# Designing a minibinder against a Cupriavidus XRE regulator

A proline, the first of an adjacent pair, marks a loop of the target, an XRE family transcriptional regulator from Cupriavidus. An 82-residue minibinder was modelled against this loop and the neighbouring helices. All structures were predicted, and every verdict on binding was computed from them rather than measured.

Target sequence: MASLRQNFAHNLKRLREARGMSQDDLATSLNSDRTSISRIERTAPNVALDKVGLLAVALGVDARQLLSAKMSEASLTASHVTPPTPEDVGAAVRRYRDAAGISQKELGDRVALDRNHISRIEVGSTNIALDTLEKVATALGVSAADLLIPK

Starting binder: MPGPGAGLTPEERERAKRFYRRAYERLARIIRRIFDLMAYVRRRGNDPRALRFLKRLKLIVVKMAYFAYLQLLELEAEEAQQ

Folding the sequences together gives this model.
């Protein structure tokens, strides 16, 4: 099973190419360096969610398409949705944790983070990266993409 | 130093967040339409001047959408700091 980092790097390359964009084209859209895009695609680093959102903006895609474990070109009805913010992700984490009937401490124990860390994620004061998103999604029994749905 | 939410009441901050989300959503639709038009141009003769123009237009709209998203991120960060 590919990690979330690997899915993101693969999807970034695939969506960029589907849009007819070079790595340089994408970097220019973000006022960024082409080597930054190349490094993400080649090494699959632990990218922060705000960067994921900015990349989705530049590609004109839904951020969830960057995180899908199976690349589906399915037209999402949410193609016009704002990329996720820390507040959006935090609200989703809280909703799924409440639905699972577990405390912040219990969730923290599952992902090796203390309760205060979970609390900061849930109120949106922490810009988490892909590894934490994956751990939390797994602990809650949902996909990483489910945590990006605003509500 | 000033952020987009400096001096705003909580109600004004929420209104600003809604404004930038809606602005982003409109700009994102335009970006997608530009990509669709670029695909059409590629199929109907692949005119390089038309494609360069559309790439420039896309860049402008992407920068506007990027700005809207950054304002939203900053408003949230300021709120979280209290």
């Amino acid at each position: 099973m590919a990690s979330l980092r690997q899915n993101f790097a693969h999807n970034l390359k695939r969506l960029r190419e589907a849009r007819g964009m070079s790595q340089d084209d994408l970097a220019t859209s973000l006022n960024s360096d082409r080597t930054s895009i190349s490094r993400i695609e080649r090494t699959a680093p632990n990218v922060a969610l705000d960067k994921v959102g900015l990349l989705a903006v530049a590609l004109g895609v839904d951020a969830r398409q960057l995180l899908s474990a199976k690349m589906s070109e399915a037209s999402l009805t949410a193609s016009h949705v704002t990329p996720p913010t820390p507040e959006d992700v935090g609200a989703a984490v809280r909703r799924y944790r409440d639905a699972a009937g577990i405390s912040q401490k219990e969730l923290g124990d599952r992902v090796a983070l203390d309760r205060n860390h979970i609390s900061r994620i849930e109120v949106g004061s922490t810009n988490i990266a892909l590894d934490t998103l994956e751990k939390v999604a797994t602990a809650l029994g949902v996909s990483a993409a489910d945590l990006l749905i605003p509500k | 130093m000033p952020g987009p939410g400096a001096g705003l009441t909580p109600e004004e901050r929420e209104r600003a967040k809604r404004f930038y989300r809606r602005a982003y959503e409109r700009l994102a639709r335009i970006i997608r339409r530009i990509f669709d038009l670029m695909a059409y141009v590629r199929r109907r003769g692949n005119d390089p001047r038309a494609l360069r123009f559309l790439k420039r237009l896309k860049l402008i709209v992407v920068k506007m959408a990027y700005f809207a998203y950054l304002q939203l991120l900053e408003l949230e960060a300021e709120e979280a700091q209290q």

The binder presented two helices, with Y24 on the first and Y69 on the second both resting against that proline, target P83. Each mutant was made from the running best and compared with it.

## The edges of the site

K17Y/K58E altered binder K17, which formed a salt bridge with target E87, and K58, which grazed target M21 and S29. Predicted binding was reduced. Y17 only brushed target T85 and D88, and E58 remained peripheral. The lost salt bridge was a plausible cause, although the mutations were not separated.

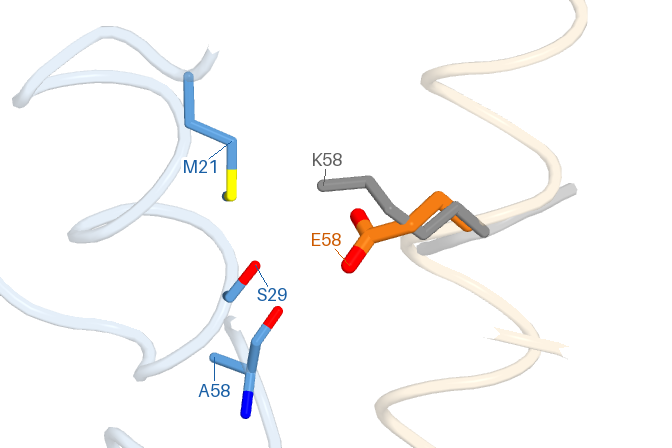
K58E beside target M21, S29 and A58, with the old side chain gray, the new one orange and target residues blue. Throughout, dashed lines are the polar contacts of just the one model drawn; the discussion ignores those that don't recur across predictions.

F35H replaced a first-helix phenylalanine lying against target R19, M21, L59 and G60. Computed binding went up sharply, and this mutant became the running best. H35 kept the contacts with R19 and M21. Elsewhere, binder Y24 gained a hydrogen bond to the backbone of target G53, while binder R21 and E25 settled against target P83 and T82, respectively. The smaller, more polar ring may have let the whole helix sit better.

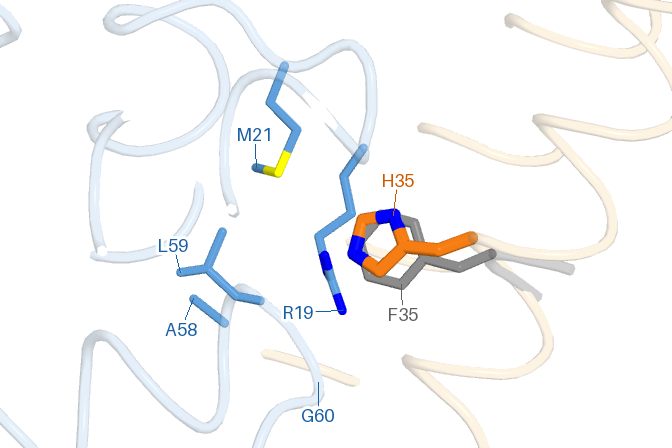
F35H with target R19, M21, A58, L59 and G60.

## The proline loop and its acidic end

Y24A/Y69N changed both central tyrosines. Y24 had contacted target G53, V57, T82 and P83, while Y69 lay against target D50, G53, L54, P83 and P84 and hydrogen-bonded to the backbone of L49 and P84. The mutant was a far poorer predicted binder, with no reliable placement on the target. The short replacements probably could not fill the space between helix and loop.

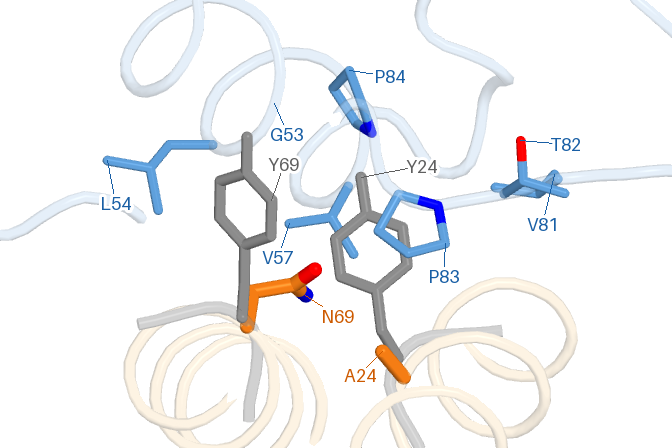
Y24A/Y69N laid onto the earlier pose, near target G53, L54, V57, P83 and P84.

E76Q neutralized a second-helix glutamate that hydrogen-bonded to target T85 and the backbone of E87, close to the negative E87 side chain. Predicted binding was greatly reduced. Q76 still hydrogen-bonded to both residues, so local contacts did not explain the decline, but the first-helix contacts gained with F35H disappeared.

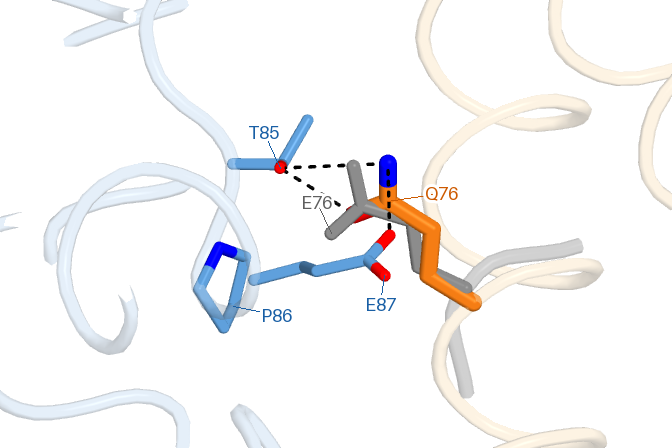
E76Q with target T85, P86 and E87.

E76W put a bulky ring at the same position beside target T85 and E87. Computed binding fell steeply. W76 instead lay against target P86 and G124 through N127, hydrogen-bonding to the G124 backbone. Taken with E76Q, this suggested that a carboxylate, well suited to accepting hydrogen bonds from hydroxyl and backbone NH groups, was worth the nearby like charge.

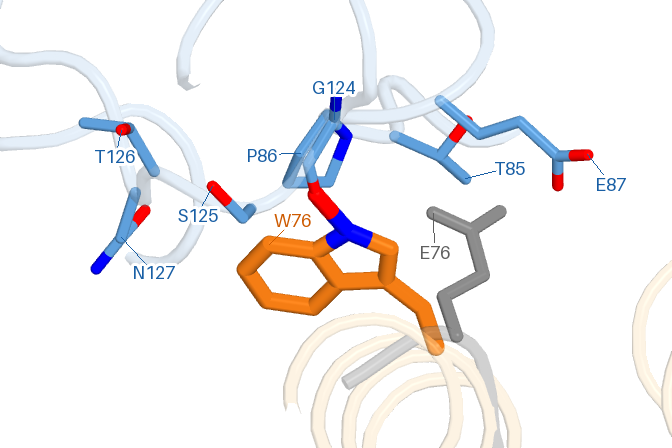
E76W with target T85, P86, E87 and G124 through N127.

In K17R/E25F, the residues replaced were the lysine paired with target E87 and a glutamate resting on target T82 and P83. Predicted binding was much reduced, and the complex could not be modelled with confidence. Arginine preserved the charge, so poor accommodation of phenylalanine was one possibility, but either mutation could have been responsible.

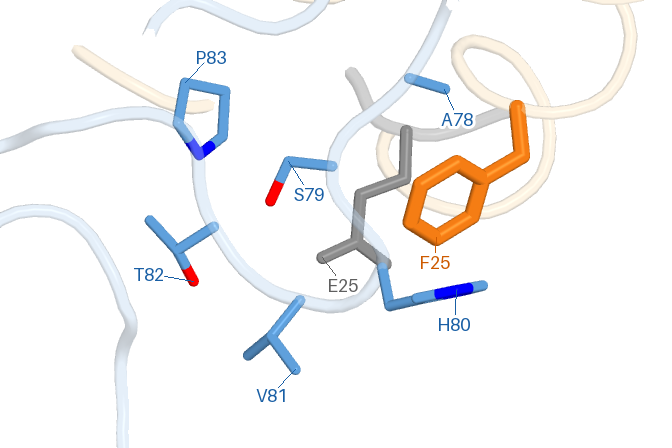
E25F beside the target loop from A78 to P83.

Y69F/E79L removed the hydroxyl that bound the backbone of target L49 and P84, along with a negative charge near target E87. The result was a much poorer predicted binder. F69 touched only target G53 and L54, L79 found no lasting partner, and the first helix lost contacts with target P83. The hydroxyl may have held the ring against the loop.

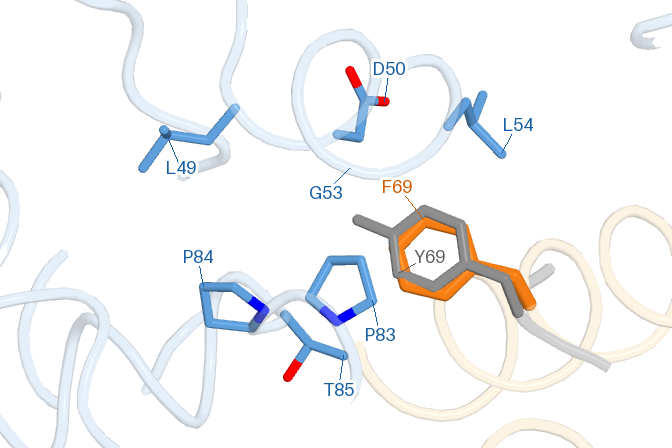
Y69F with target L49, D50, G53, L54, P83 and P84.

Y69F/A80L combined the same tyrosine mutation with enlargement of an alanine touching target S125. Computed binding went down markedly. L80 still met S125, and F69 lay against target G53, L54, T82 and P83 without the backbone hydrogen bonds. The shared loss pointed to the hydroxyl, although Y69F was never tested alone.

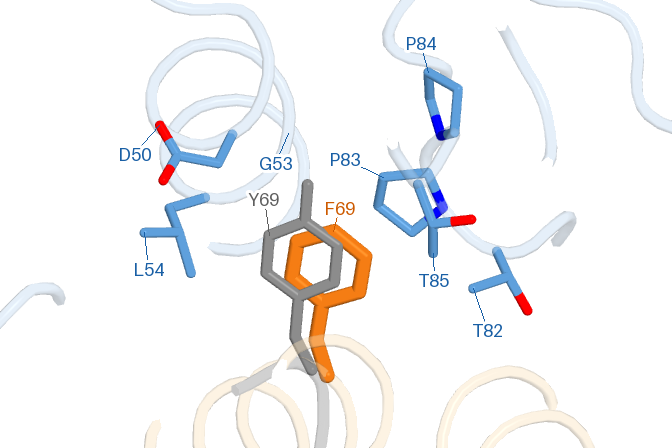
Y69F with target G53, L54, T82, P83 and P84.

## Contacts along the first helix and the central groove

H35W/R42S changed the histidine on target R19 and M21 and an arginine that skimmed target R19 and G20. Predicted binding was reduced. W35 added contact with target L59 and a hydrogen bond to the A58 backbone, whereas S42 made no persistent contact. As with phenylalanine, a larger ring may have suited this edge less well, though R42S could have contributed.

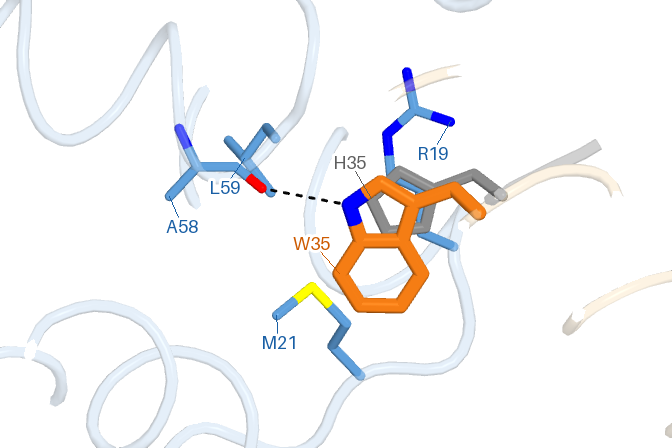
H35W with target R19, M21, A58 and L59.

R21Q/E79Q neutralized binder R21, which touched target P83 and paired with D88, and binder E79, near target E87. Computed binding dropped substantially. Q21 stayed on P83 without the salt bridge, and Q79 hardly reached E87. Any relief of repulsion apparently failed to offset the lost charge pair.

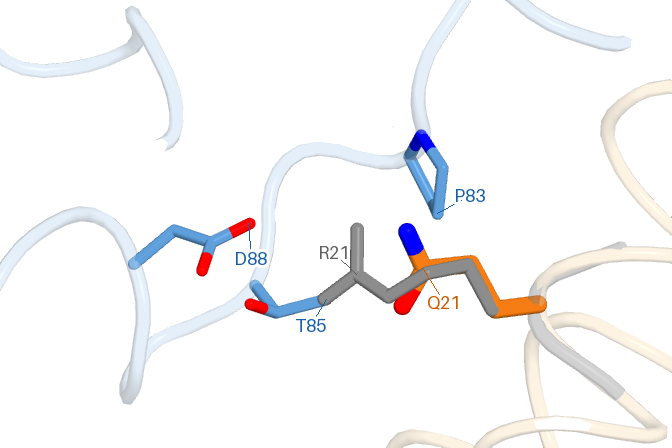
R21Q with target P83, T85 and D88.

R32L/Y69E replaced an arginine hydrogen-bonded to the backbone of target A78 and S79, and the tyrosine between target L54 and P83. This was a far poorer predicted binder, for which no dependable pose emerged. Glutamate lacked the ring and may have been repelled by target D50, although the share due to R32L was unknown.

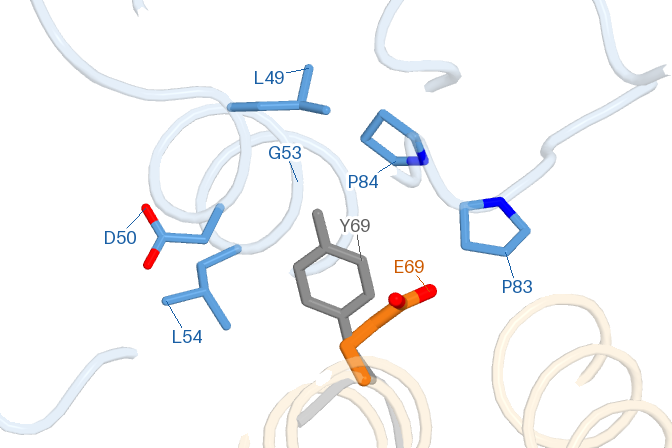
Y69E laid onto the earlier pose, near target L49, D50, L54, P83 and P84.

I31K/Y69A altered an isoleucine on target V57 and G60 together with that same tyrosine. Predicted binding was severely reduced, and the binder's position was uncertain. Alanine probably left a cavity, while lysine would have brought charge onto a nonpolar patch.

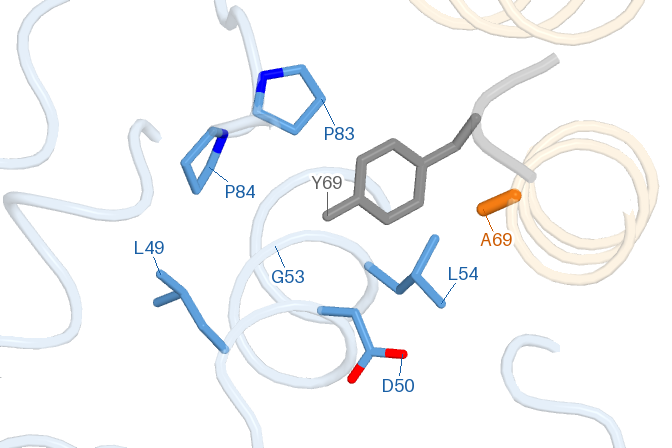
Y69A with target L49, D50, G53, L54, P83 and P84.

## The helical face and the adjoining loop

I31V/Y66A shortened the isoleucine on target V57 and G60 and a second-helix tyrosine on target L54. Computed binding went up, and both mutations entered the running best. V31 kept contact with G60, and A66 only grazed L54 and V57. Binder K55 gained a salt bridge with target D25, binder K63 hydrogen-bonded to target N31, and binder R32 reached target G60. Less bulk may have allowed a closer fit, though neither mutation could be credited alone.

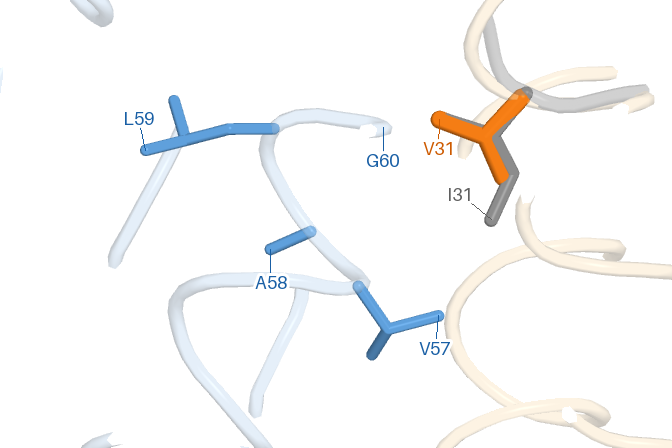
I31V with target V57, A58, L59 and G60.

A28G/K58R changed an alanine against target V81 and the lysine at the fringe of target M21. Predicted binding was improved, making this the running best. R58 now rested on M21, while G28 made only faint contacts. Binder Y24 reached V81, and binder R32 added hydrogen bonds to the backbone of target G60 and H80. The room left by glycine, the broader arginine side chain, or both may have helped.

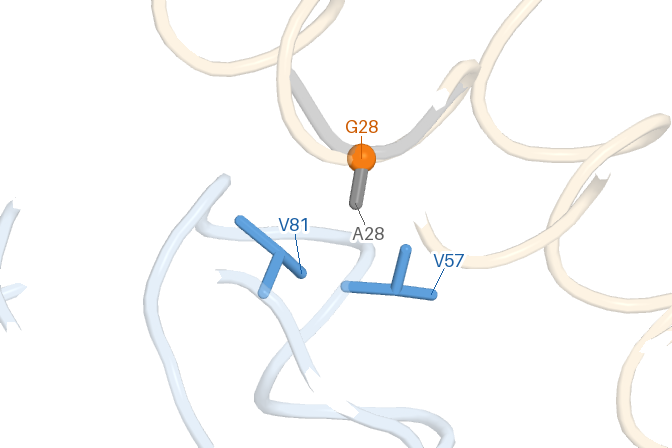
A28G with target V57 and V81.

R32Q replaced the arginine bound to the backbone of target G60, A78, S79 and H80. Predicted binding was essentially unchanged, and R32 was retained. Q32 kept only its interactions with G60, suggesting that the arginine's hydrogen bonds to A78, S79 and H80 added little net benefit.

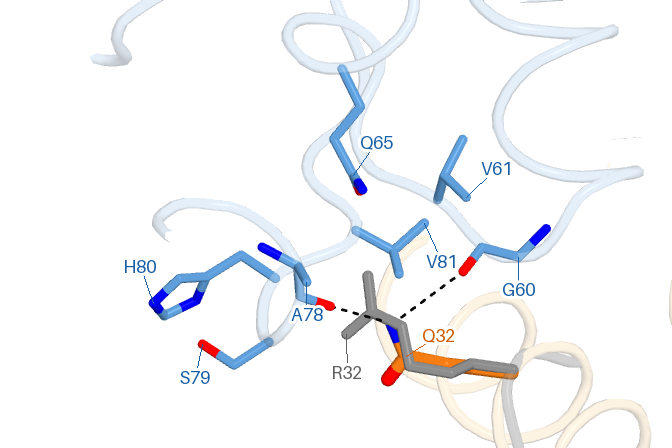
R32Q with target G60, A78, S79 and H80.

Y24E/E79N altered the tyrosine contacting target G53, V57 and V81 through P83, and the glutamate near target E87. The mutant was a poorer predicted binder. E24 hydrogen-bonded to target H80 and T82 but lost G53 and P83, binder R21 and E25 also left P83, and N79 scarcely met E87. The new polar contacts probably could not replace the ring's packing, although E79N was not assessed separately.

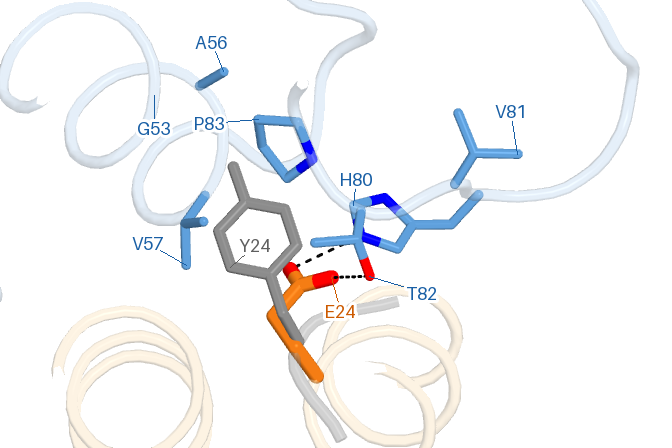
Y24E with target G53, V57, H80, V81, T82 and P83.

## The assembled interface

The best design carried A28G/I31V/F35H/K58R/Y66A. It was a far better predicted binder than the start, with a confidently modelled interface.

Final binder: MPGPGAGLTPEERERAKRFYRRAYERLGRIVRRIHDLMAYVRRRGNDPRALRFLKRLRLIVVKMAAFAYLQLLELEAEEAQQ

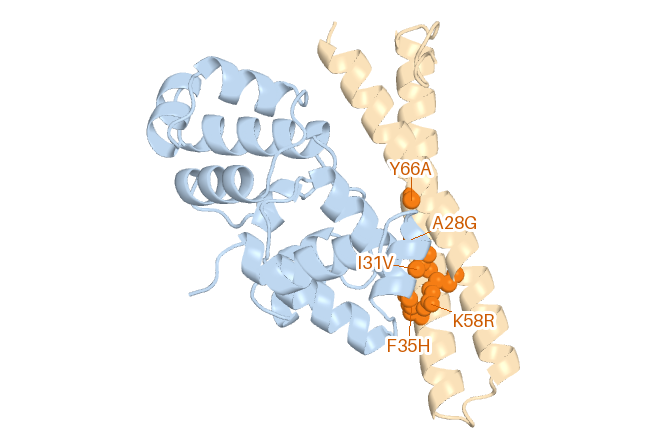
The final complex, with the target pale blue, the binder pale orange and side chains differing from the start shown as orange spheres.

The predictions favored tyrosines at binder positions 24 and 69, whose rings packed around target P83 and whose hydroxyls could bind target backbone. They also favored glutamate at 76 against target T85 and E87, and K17 and R21 opposite target E87 and D88. Of these preferences, only that for E76 rested on single mutations.

Toward the target's helices, the favored binder residues were histidine at 35 and, as pairs, V31 with A66 and G28 with R58. Position 32 accepted arginine or glutamine. The predictions argued against stripping the ring or hydroxyl from Y69, removing the ring from Y24, losing the salt bridges, placing larger aromatics at 35, or replacing E76 merely because it lay near a like charge.